# Editing a nanobody against a bacterial GTP pyrophosphokinase

The target, bacterial GTP pyrophosphokinase: MTPSARFTDALVYATRLHADQRRKGTAIPYVAHLLAVTAIVLEHGGGEDEAIAALLHDAVEDQGGAATREAIRRWYGEAVVAIVDGCTDAETIPKPPWRARKEAYVAHLRHASPSVRLVSAADKLHNARSILADYRQLGEALWDRFTGGRDGTLWYYRALVDALTAAGRTPLVDELERTVREVERLAGTAPSRSHPAPTPP

The starting nanobody, numbered sequentially along its chain: EVQLQESGGGLVQAGGSLRLSCAASGSTSGIWEMGWYRQAPGKQREVVAVITLLGLTKYVDSVKGRFTISRDNAKNTVYLQMNSLKPEDTAVYYCNVFIIGPRARNEWGKGTLVTVSS

Folding the sequences together gives this model.
Amino acid sequence: MTPSARFTDALVYATRLHADQRRKGTAIPYVAHLLAVTAIVLEHGGGEDEAIAALLHDAVEDQGGAATREAIRRWYGEAVVAIVDGCTDAETIPKPPWRARKEAYVAHLRHASPSVRLVSAADKLHNARSILADYRQLGEALWDRFTGGRDGTLWYYRALVDALTAAGRTPLVDELERTVREVERLAGTAPSRSHPAPTPP
Amino acid sequence: EVQLQESGGGLVQAGGSLRLSCAASGSTSGIWEMGWYRQAPGKQREVVAVITLLGLTKYVDSVKGRFTISRDNAKNTVYLQMNSLKPEDTAVYYCNVFIIGPRARNEWGKGTLVTVSS
Repeated sequence: MTPSARFTDALVYATRLHADQRRKGTAIPYVAHLLAVTAIVLEHGGGEDEAIAALLHDAVEDQGGAATREAIRRWYGEAVVAIVDGCTDAETIPKPPWRARKEAYVAHLRHASPSVRLVSAADKLHNARSILADYRQLGEALWDRFTGGRDGTLWYYRALVDALTAAGRTPLVDELERTVREVERLAGTAPSRSHPAPTPP
Repeated sequence: EVQLQESGGGLVQAGGSLRLSCAASGSTSGIWEMGWYRQAPGKQREVVAVITLLGLTKYVDSVKGRFTISRDNAKNTVYLQMNSLKPEDTAVYYCNVFIIGPRARNEWGKGTLVTVSS
């Protein structure tokens, strides 16, 4: 696939749309995540619609709701909107509890389109890689950043791997599983922290 | 806020041409899309042509080949060149800008009347 003016337009659009947004709990510009996910999608044979959807996969949720969704439909088409919608884990108000939302999303992935699975797997691979890198720096303190905690987060990423594997094993899903397995290995072998060390006299 | 100043409407015979202009001023940094919509009497407002910051364009089918949208980003101005005008093009033409961000929204001009006589 040779990127077109449409892809270039979407790249600039995503960059400007998320300009003031940062990765949760960090100073990292949000566009870093969007670029990483898009790079993974392209490396795994994604087409232009899938690459644009990767750039925009959080745009509706994070940056303007219905008005943004209609702009995406206008410029990038129904196929892109369908992929973006398929990457969203809940639209109900009030939102279901964390675990119920993640269970529903996992179930959805088993029957999602190949394009939704590609973009979702790339998104989760980038997140899993971030978890792995941050675990190596923070250890068990990492889990304070996650609503589901250690056990919920480990459950979720394993469930994602299982759902995507059942829908069709790909090299991308294999890479996601390898990353998740390493997170499980490190977290499973980490010493339990029962008490902080006392301050020396 | 964004202020929109339209010009170029008027009366023209069928087959003729008009050029509409719309200049945006104020807080223009969030403008992504600029465009023209129209509303004929008794009808809903419809898109005519839109253009992104980087120049990607879309037109309603009924004007393709006859109308050309263009944009001067240095002046924050959008143009609509209307050729081979038909009586069916008679409408109030509205400038529109789409402003991006958490409060993404459309802003509208006051409109300019285009009348195409047979």

All structures and effects on binding here are computed predictions, not measurements.

## The CDR3 edge and the CDR2 loop

Step 1. Should the binder's alanine 104 to glycine edit go into affinity maturation?

Prediction: No, it seems to undermine binding. Ala104, in CDR3, grazes the target's Gly64, Ala67 and Thr68, whereas glycine grazes only Ala67. Losing the methyl group may cost both light contact and loop stiffness.

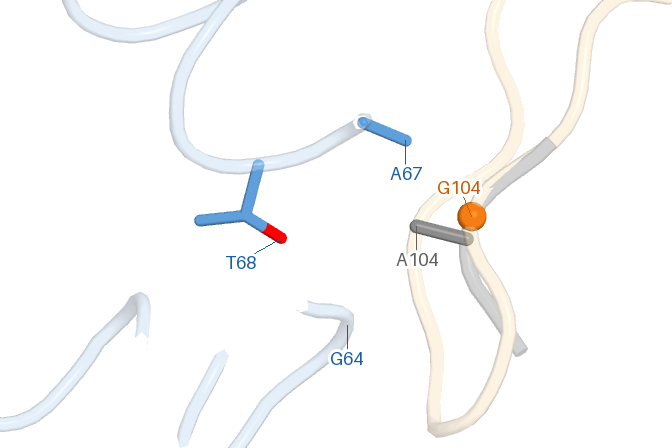
Alanine 104 to glycine near the target's Gly64, Ala67 and Thr68, with the old side chain gray, the new residue orange and the target blue. Throughout, dashed lines are the polar contacts of just the one model drawn; the description keeps to bonds found in a majority of the models.

Step 2. Does the nanobody bind better with alanine 104 to serine?

Prediction: No, worse. Serine keeps alanine's light contacts and also brushes the target's Leu17 and Gln63, while the binder's Phe98 gains packing on the target's Tyr13. These additions do not explain the decline, though the hydroxyl may lack a partner.

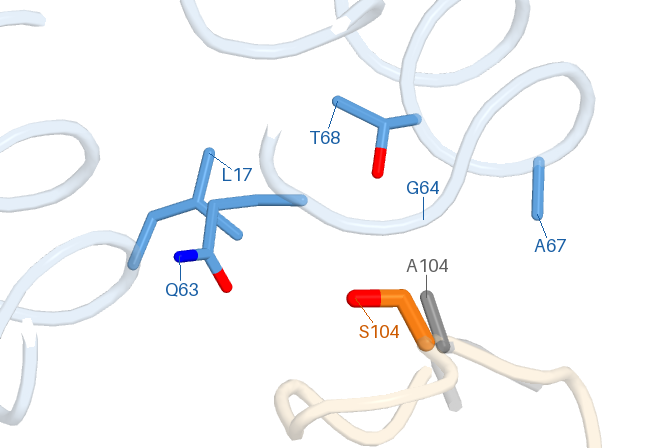
Alanine 104 to serine, with the target's Leu17, Gln63, Gly64, Ala67 and Thr68.

Step 3. Does changing the binder's threonine 57 to tryptophan gain or lose affinity?

Prediction: Neither. Both residues at this CDR2 position only skim the target's Trp75, so the large ring appears to find nothing more to hold.

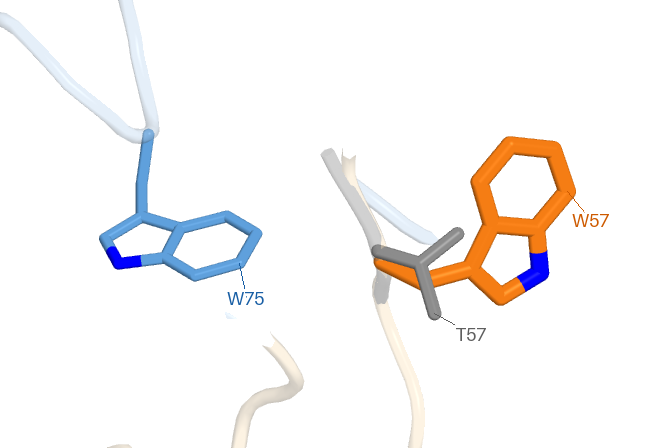
Threonine 57 to tryptophan beside the target's Trp75.

Step 4. Is the binder's leucine 54 to glycine edit worth taking forward?

Prediction: No, it seems to weaken binding. Leu54, in CDR2, rests against the target's helical Thr8 and Val12. Glycine gives up both and merely grazes the target's Asp9, probably uncovering a small hydrophobic patch.

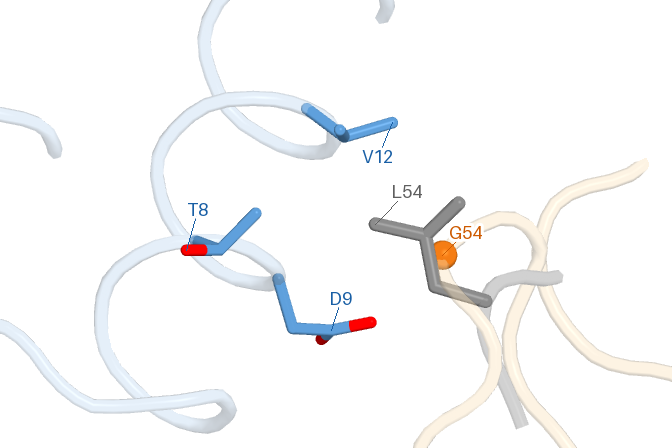
Leucine 54 to glycine, with the target's Thr8, Asp9 and Val12.

Step 5. Does the nanobody bind better with lysine 58 to alanine?

Prediction: No, far worse. Lys58, in CDR2, lies against the target's Arg74 and Trp75, and the alanine variant cannot be placed reliably on the target. Lysine's long carbon chain likely supplies packing that a methyl group cannot.

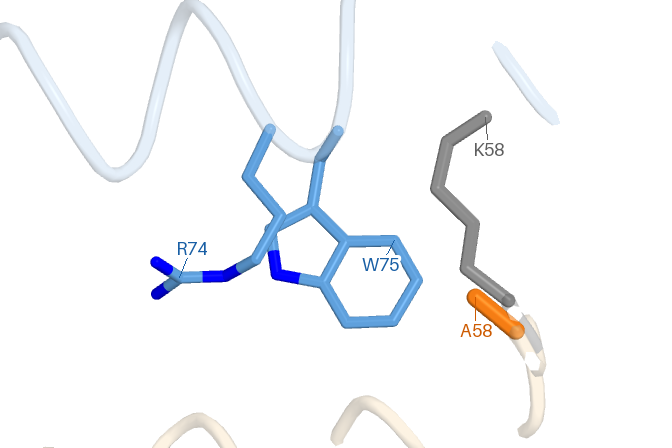
Lysine 58 to alanine beside the target's Arg74 and Trp75.

Step 6. Relative to the running best, does the binder's alanine 104 to leucine edit lose or gain affinity?

Prediction: It loses a great deal. Alanine's light contacts around the target's Ala67 give way to no dependable binding arrangement. With glycine and serine also worse, this spot seems to suit a small nonpolar side chain.

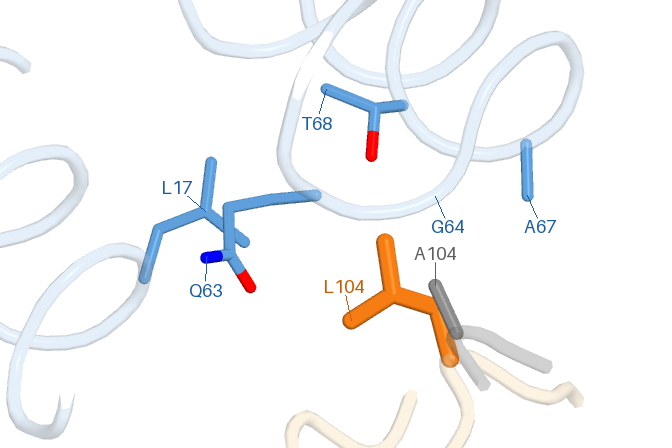
Alanine 104 to leucine, with the target's Leu17, Gln63, Gly64, Ala67 and Thr68.

Step 7. Should the binder's leucine 56 to glutamate edit go into affinity maturation?

Prediction: No, it seems to undermine binding severely. Leu56, in CDR2, sits against the target's Asp9 and Trp75, and with glutamate no trustworthy complex emerges. The edit plausibly spoils a close nonpolar fit and brings a negative charge near Asp9.

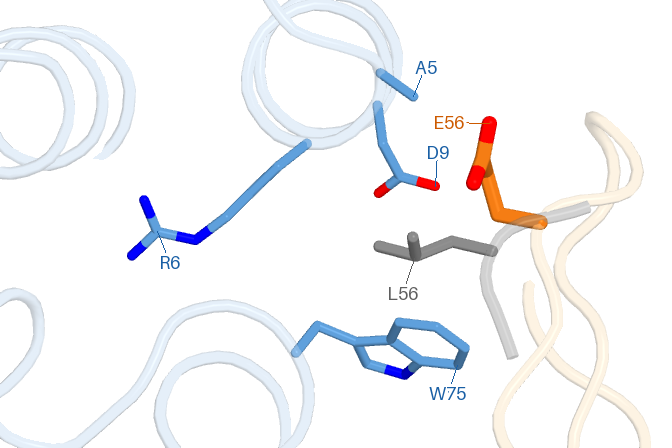
Leucine 56 to glutamate, with the target's Ala5, Arg6, Asp9 and Trp75.

## Around the target's Trp75 and Ala67

Step 8. Does the nanobody bind better with valine 50 to isoleucine?

Prediction: Yes, better. Val50, in CDR2, meets only the target's Trp75. Isoleucine, one carbon larger, keeps that contact and reaches the target's Arg74 too, probably filling a small gap. The Ile50 design becomes the running best.

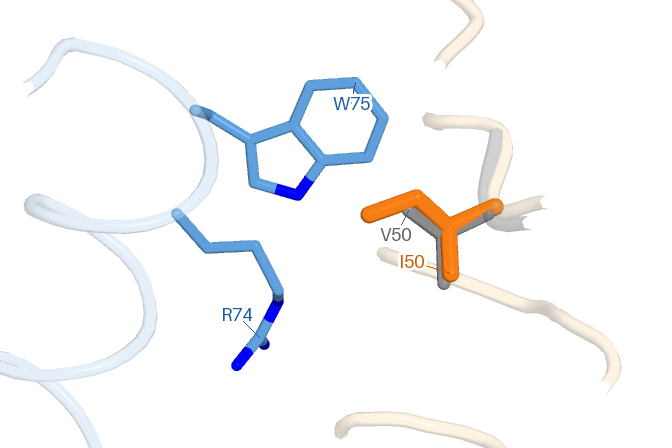
Valine 50 to isoleucine beside the target's Arg74 and Trp75.

Step 9. Does changing the binder's arginine 105 to proline gain or lose affinity?

Prediction: It gains affinity. Arg105, in CDR3, hardly reaches the target's Ala67, whereas proline settles against it. The nonpolar ring suits alanine's methyl group and may also steady the loop. Pro105 joins Ile50 in the running best.

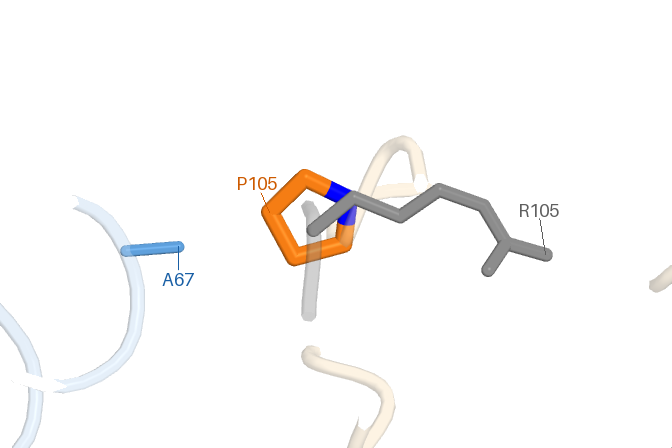
Arginine 105 to proline beside the target's Ala67.

Step 10. Is the binder's threonine 52 to isoleucine edit worth taking forward?

Prediction: No, it seems to damage binding badly. Thr52, in CDR2, hydrogen-bonds to the target's Asp9 and nestles against both Asp9 and Trp75. The isoleucine variant has no reliable placement, perhaps because its side chain is bulkier and cannot make that bond.

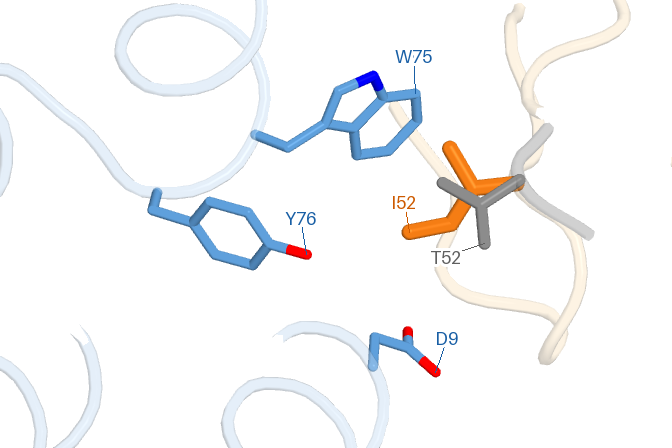
Threonine 52 to isoleucine, with the target's Asp9, Trp75 and Tyr76.

Step 11. Does the nanobody bind better with isoleucine 50 to methionine?

Prediction: No, about the same. Both side chains lie against the target's Arg74 and Trp75, suggesting that nonpolar reach matters more here than branching. Ile50 stays.

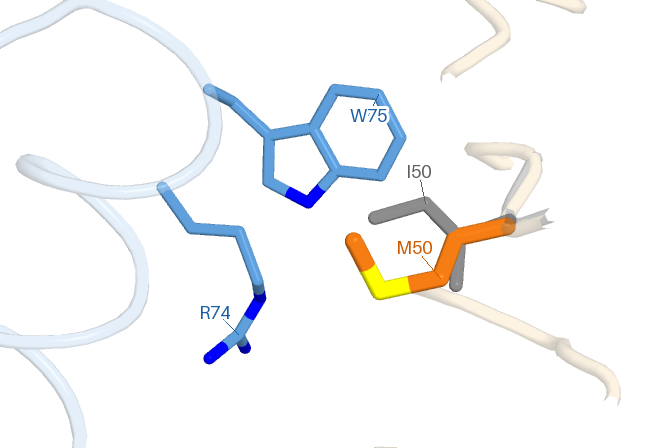
Isoleucine 50 to methionine beside the target's Arg74 and Trp75.

Step 12. Relative to the running best, does the binder's isoleucine 50 to valine edit lose or gain affinity?

Prediction: It loses a great deal. Valine keeps the target's Trp75 but again falls short of Arg74. With Pro105 still in place, this reversal supports the value of a longer side chain at position 50.

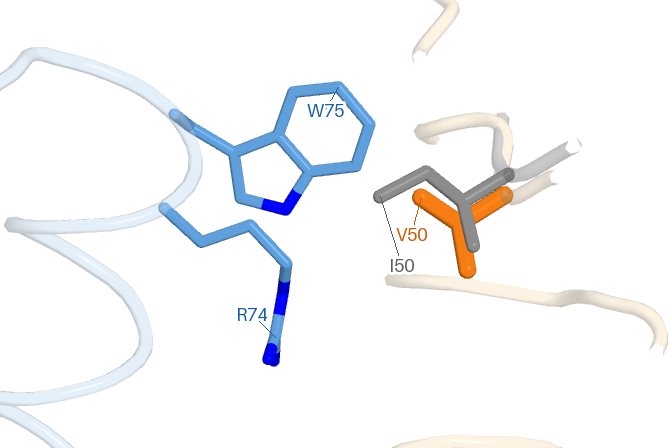
Isoleucine 50 to valine beside the target's Arg74 and Trp75.

Step 13. Should the binder's threonine 52 to asparagine edit go into affinity maturation?

Prediction: No, it seems to weaken binding. Asparagine keeps the hydrogen bond to the target's Asp9 and the contact with Trp75, but no longer packs against Asp9. The binder's Leu54 picks up Asp9, while its Leu56 loses Trp75. The bond alone appears insufficient without threonine's compact shape.

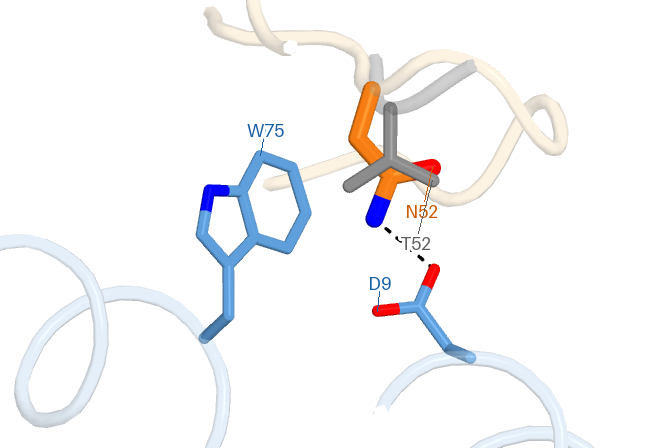
Threonine 52 to asparagine, with the target's Asp9 and Trp75.

Step 14. Does the nanobody bind better with leucine 56 to isoleucine?

Prediction: No, far worse. Both residues lie against the target's Asp9 and Trp75, so the contacts leave the drop unexplained. Since glutamate also fares badly, the site may need leucine's particular shape as well as its nonpolar character.

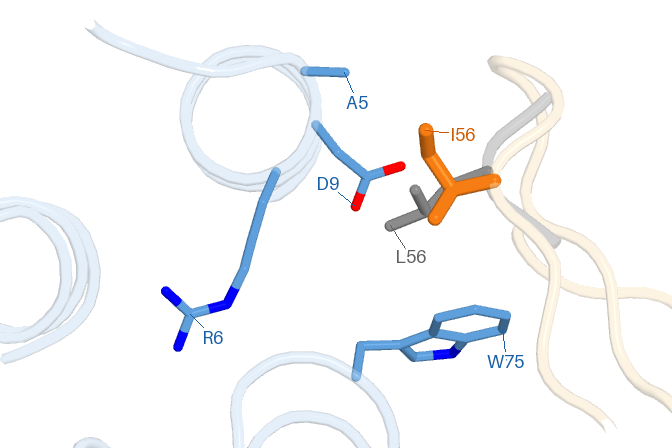
Leucine 56 to isoleucine, with the target's Ala5, Arg6, Asp9 and Trp75.

## CDR3 packing and the target's Asp9

Step 15. Does changing the binder's phenylalanine 98 to leucine gain or lose affinity?

Prediction: It loses affinity. Phe98, in CDR3, covers the target's helical Ala67 and Ala71, while leucine only brushes the target's Ala71 and Arg74. A broad ring probably suits the shallow surface these alanines form.

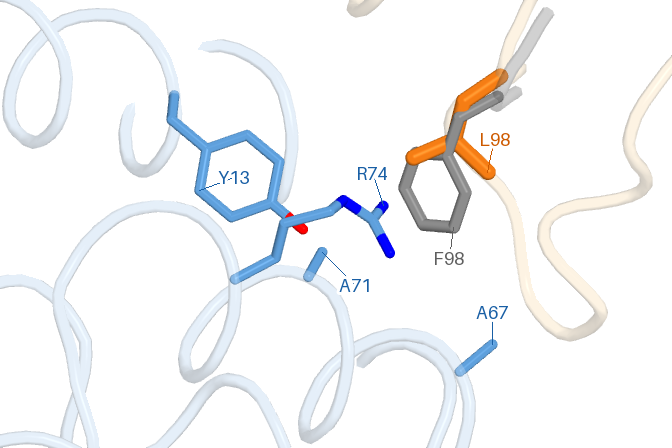
Phenylalanine 98 to leucine, with the target's Tyr13, Ala67, Ala71 and Arg74.

Step 16. Is the binder's proline 102 to glycine edit worth taking forward?

Prediction: It is optional, as binding seems unaffected. Pro102 skims the target's loop residue Gly64, and glycine skims Gly64 and Ala67. This CDR3 position appears to bear little load, and Pro102 stays.

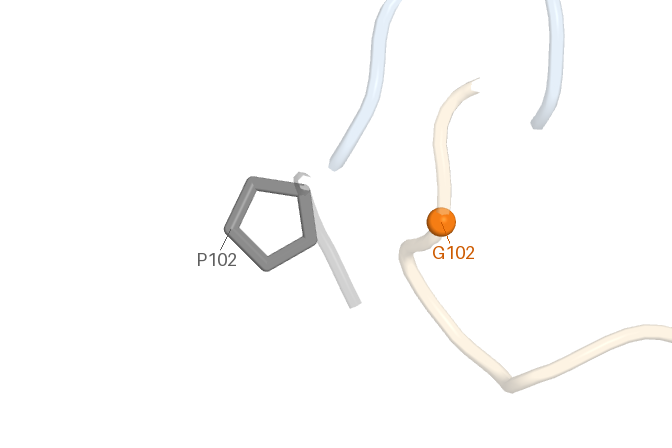
Proline 102 to glycine, with the old binder laid onto the new pose and no target residue close enough to draw.

Step 17. Does the nanobody bind better with threonine 52 to aspartate?

Prediction: No, far worse. Aspartate still meets the target's Trp75, but replaces the hydrogen bond to Asp9 with a nearby like charge, which probably repels it. The binder's Leu54 trades the target's Thr8 for Asp9, and its Leu56 loses Trp75.

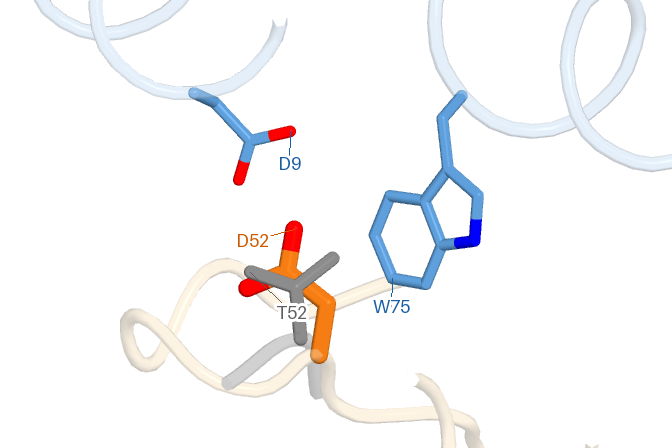
Threonine 52 to aspartate, with the target's Asp9 and Trp75.

Step 18. Relative to the running best, does the binder's threonine 52 to lysine edit lose or gain affinity?

Prediction: It loses a great deal. Threonine's hold on the target's Asp9 and Trp75 gives way to no credible complex, although lysine's charge could complement Asp9. Taken together, the edits here suggest a tight space that needs a small hydrogen-bond donor.

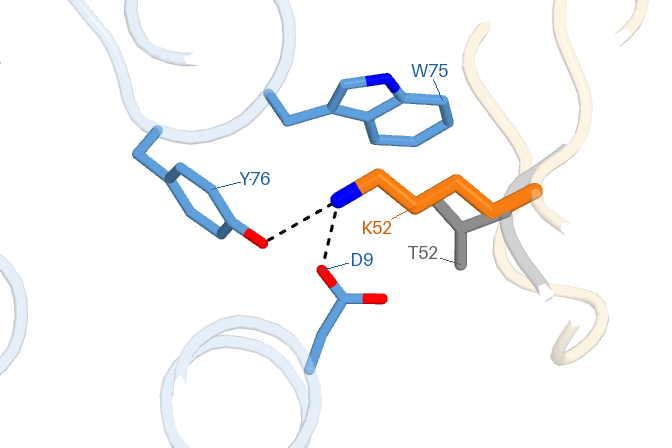
Threonine 52 to lysine, with the target's Asp9, Trp75 and Tyr76.

## What the target wants from a binder

The best design overall carries valine 50 to isoleucine and arginine 105 to proline. It is predicted to bind far better than the start, with moderate confidence in the modelled interface.

Its sequence: EVQLQESGGGLVQAGGSLRLSCAASGSTSGIWEMGWYRQAPGKQREVVAIITLLGLTKYVDSVKGRFTISRDNAKNTVYLQMNSLKPEDTAVYYCNVFIIGPRAPNEWGKGTLVTVSS

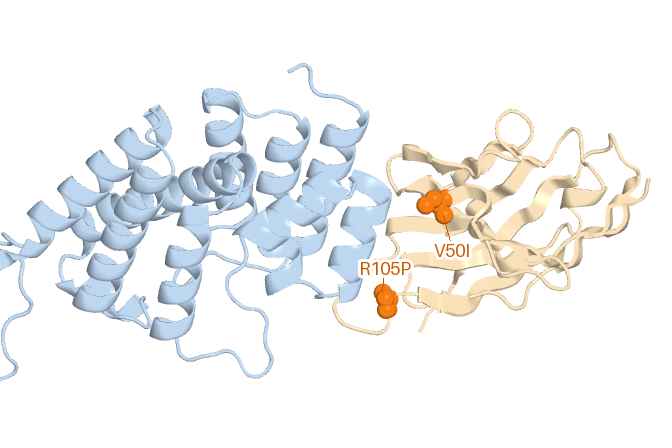
The whole final complex, with the target pale blue, the binder pale orange and the changed side chains, Ile50 and Pro105, as orange spheres.

The predictions favor close packing around the target's Trp75. On the binder, that means isoleucine or methionine at 50 to reach the target's Arg74 as well, leucine at 56, and lysine at 58, which in the final model also hydrogen-bonds to the Arg74 backbone. The binder's Thr52 suits the target's Asp9, offering a hydroxyl on a compact frame.

On either side, the predictions favor nonpolar cover from the binder: Leu54 on the target's Thr8 and Val12, Phe98 on Ala67 and Ala71, and Pro105 on Ala67, with little Ala104 alongside. Binder positions 57 and 102 tolerate the one edit tried at each.

Other modelled contacts go untested. The binder's Glu33 forms a salt bridge with the target's Arg74 and a hydrogen bond to Trp75, while the binder's Trp32, Leu53 and Ile100 line the target helix running from Asp9 to Leu17.

The predictions disfavor acidic side chains near the target's Asp9, smaller ones at binder positions 50, 54, 58 and 98, and bulk at 52 or 104. Even an edit as conservative as leucine 56 to isoleucine is predicted to cost much of the binding.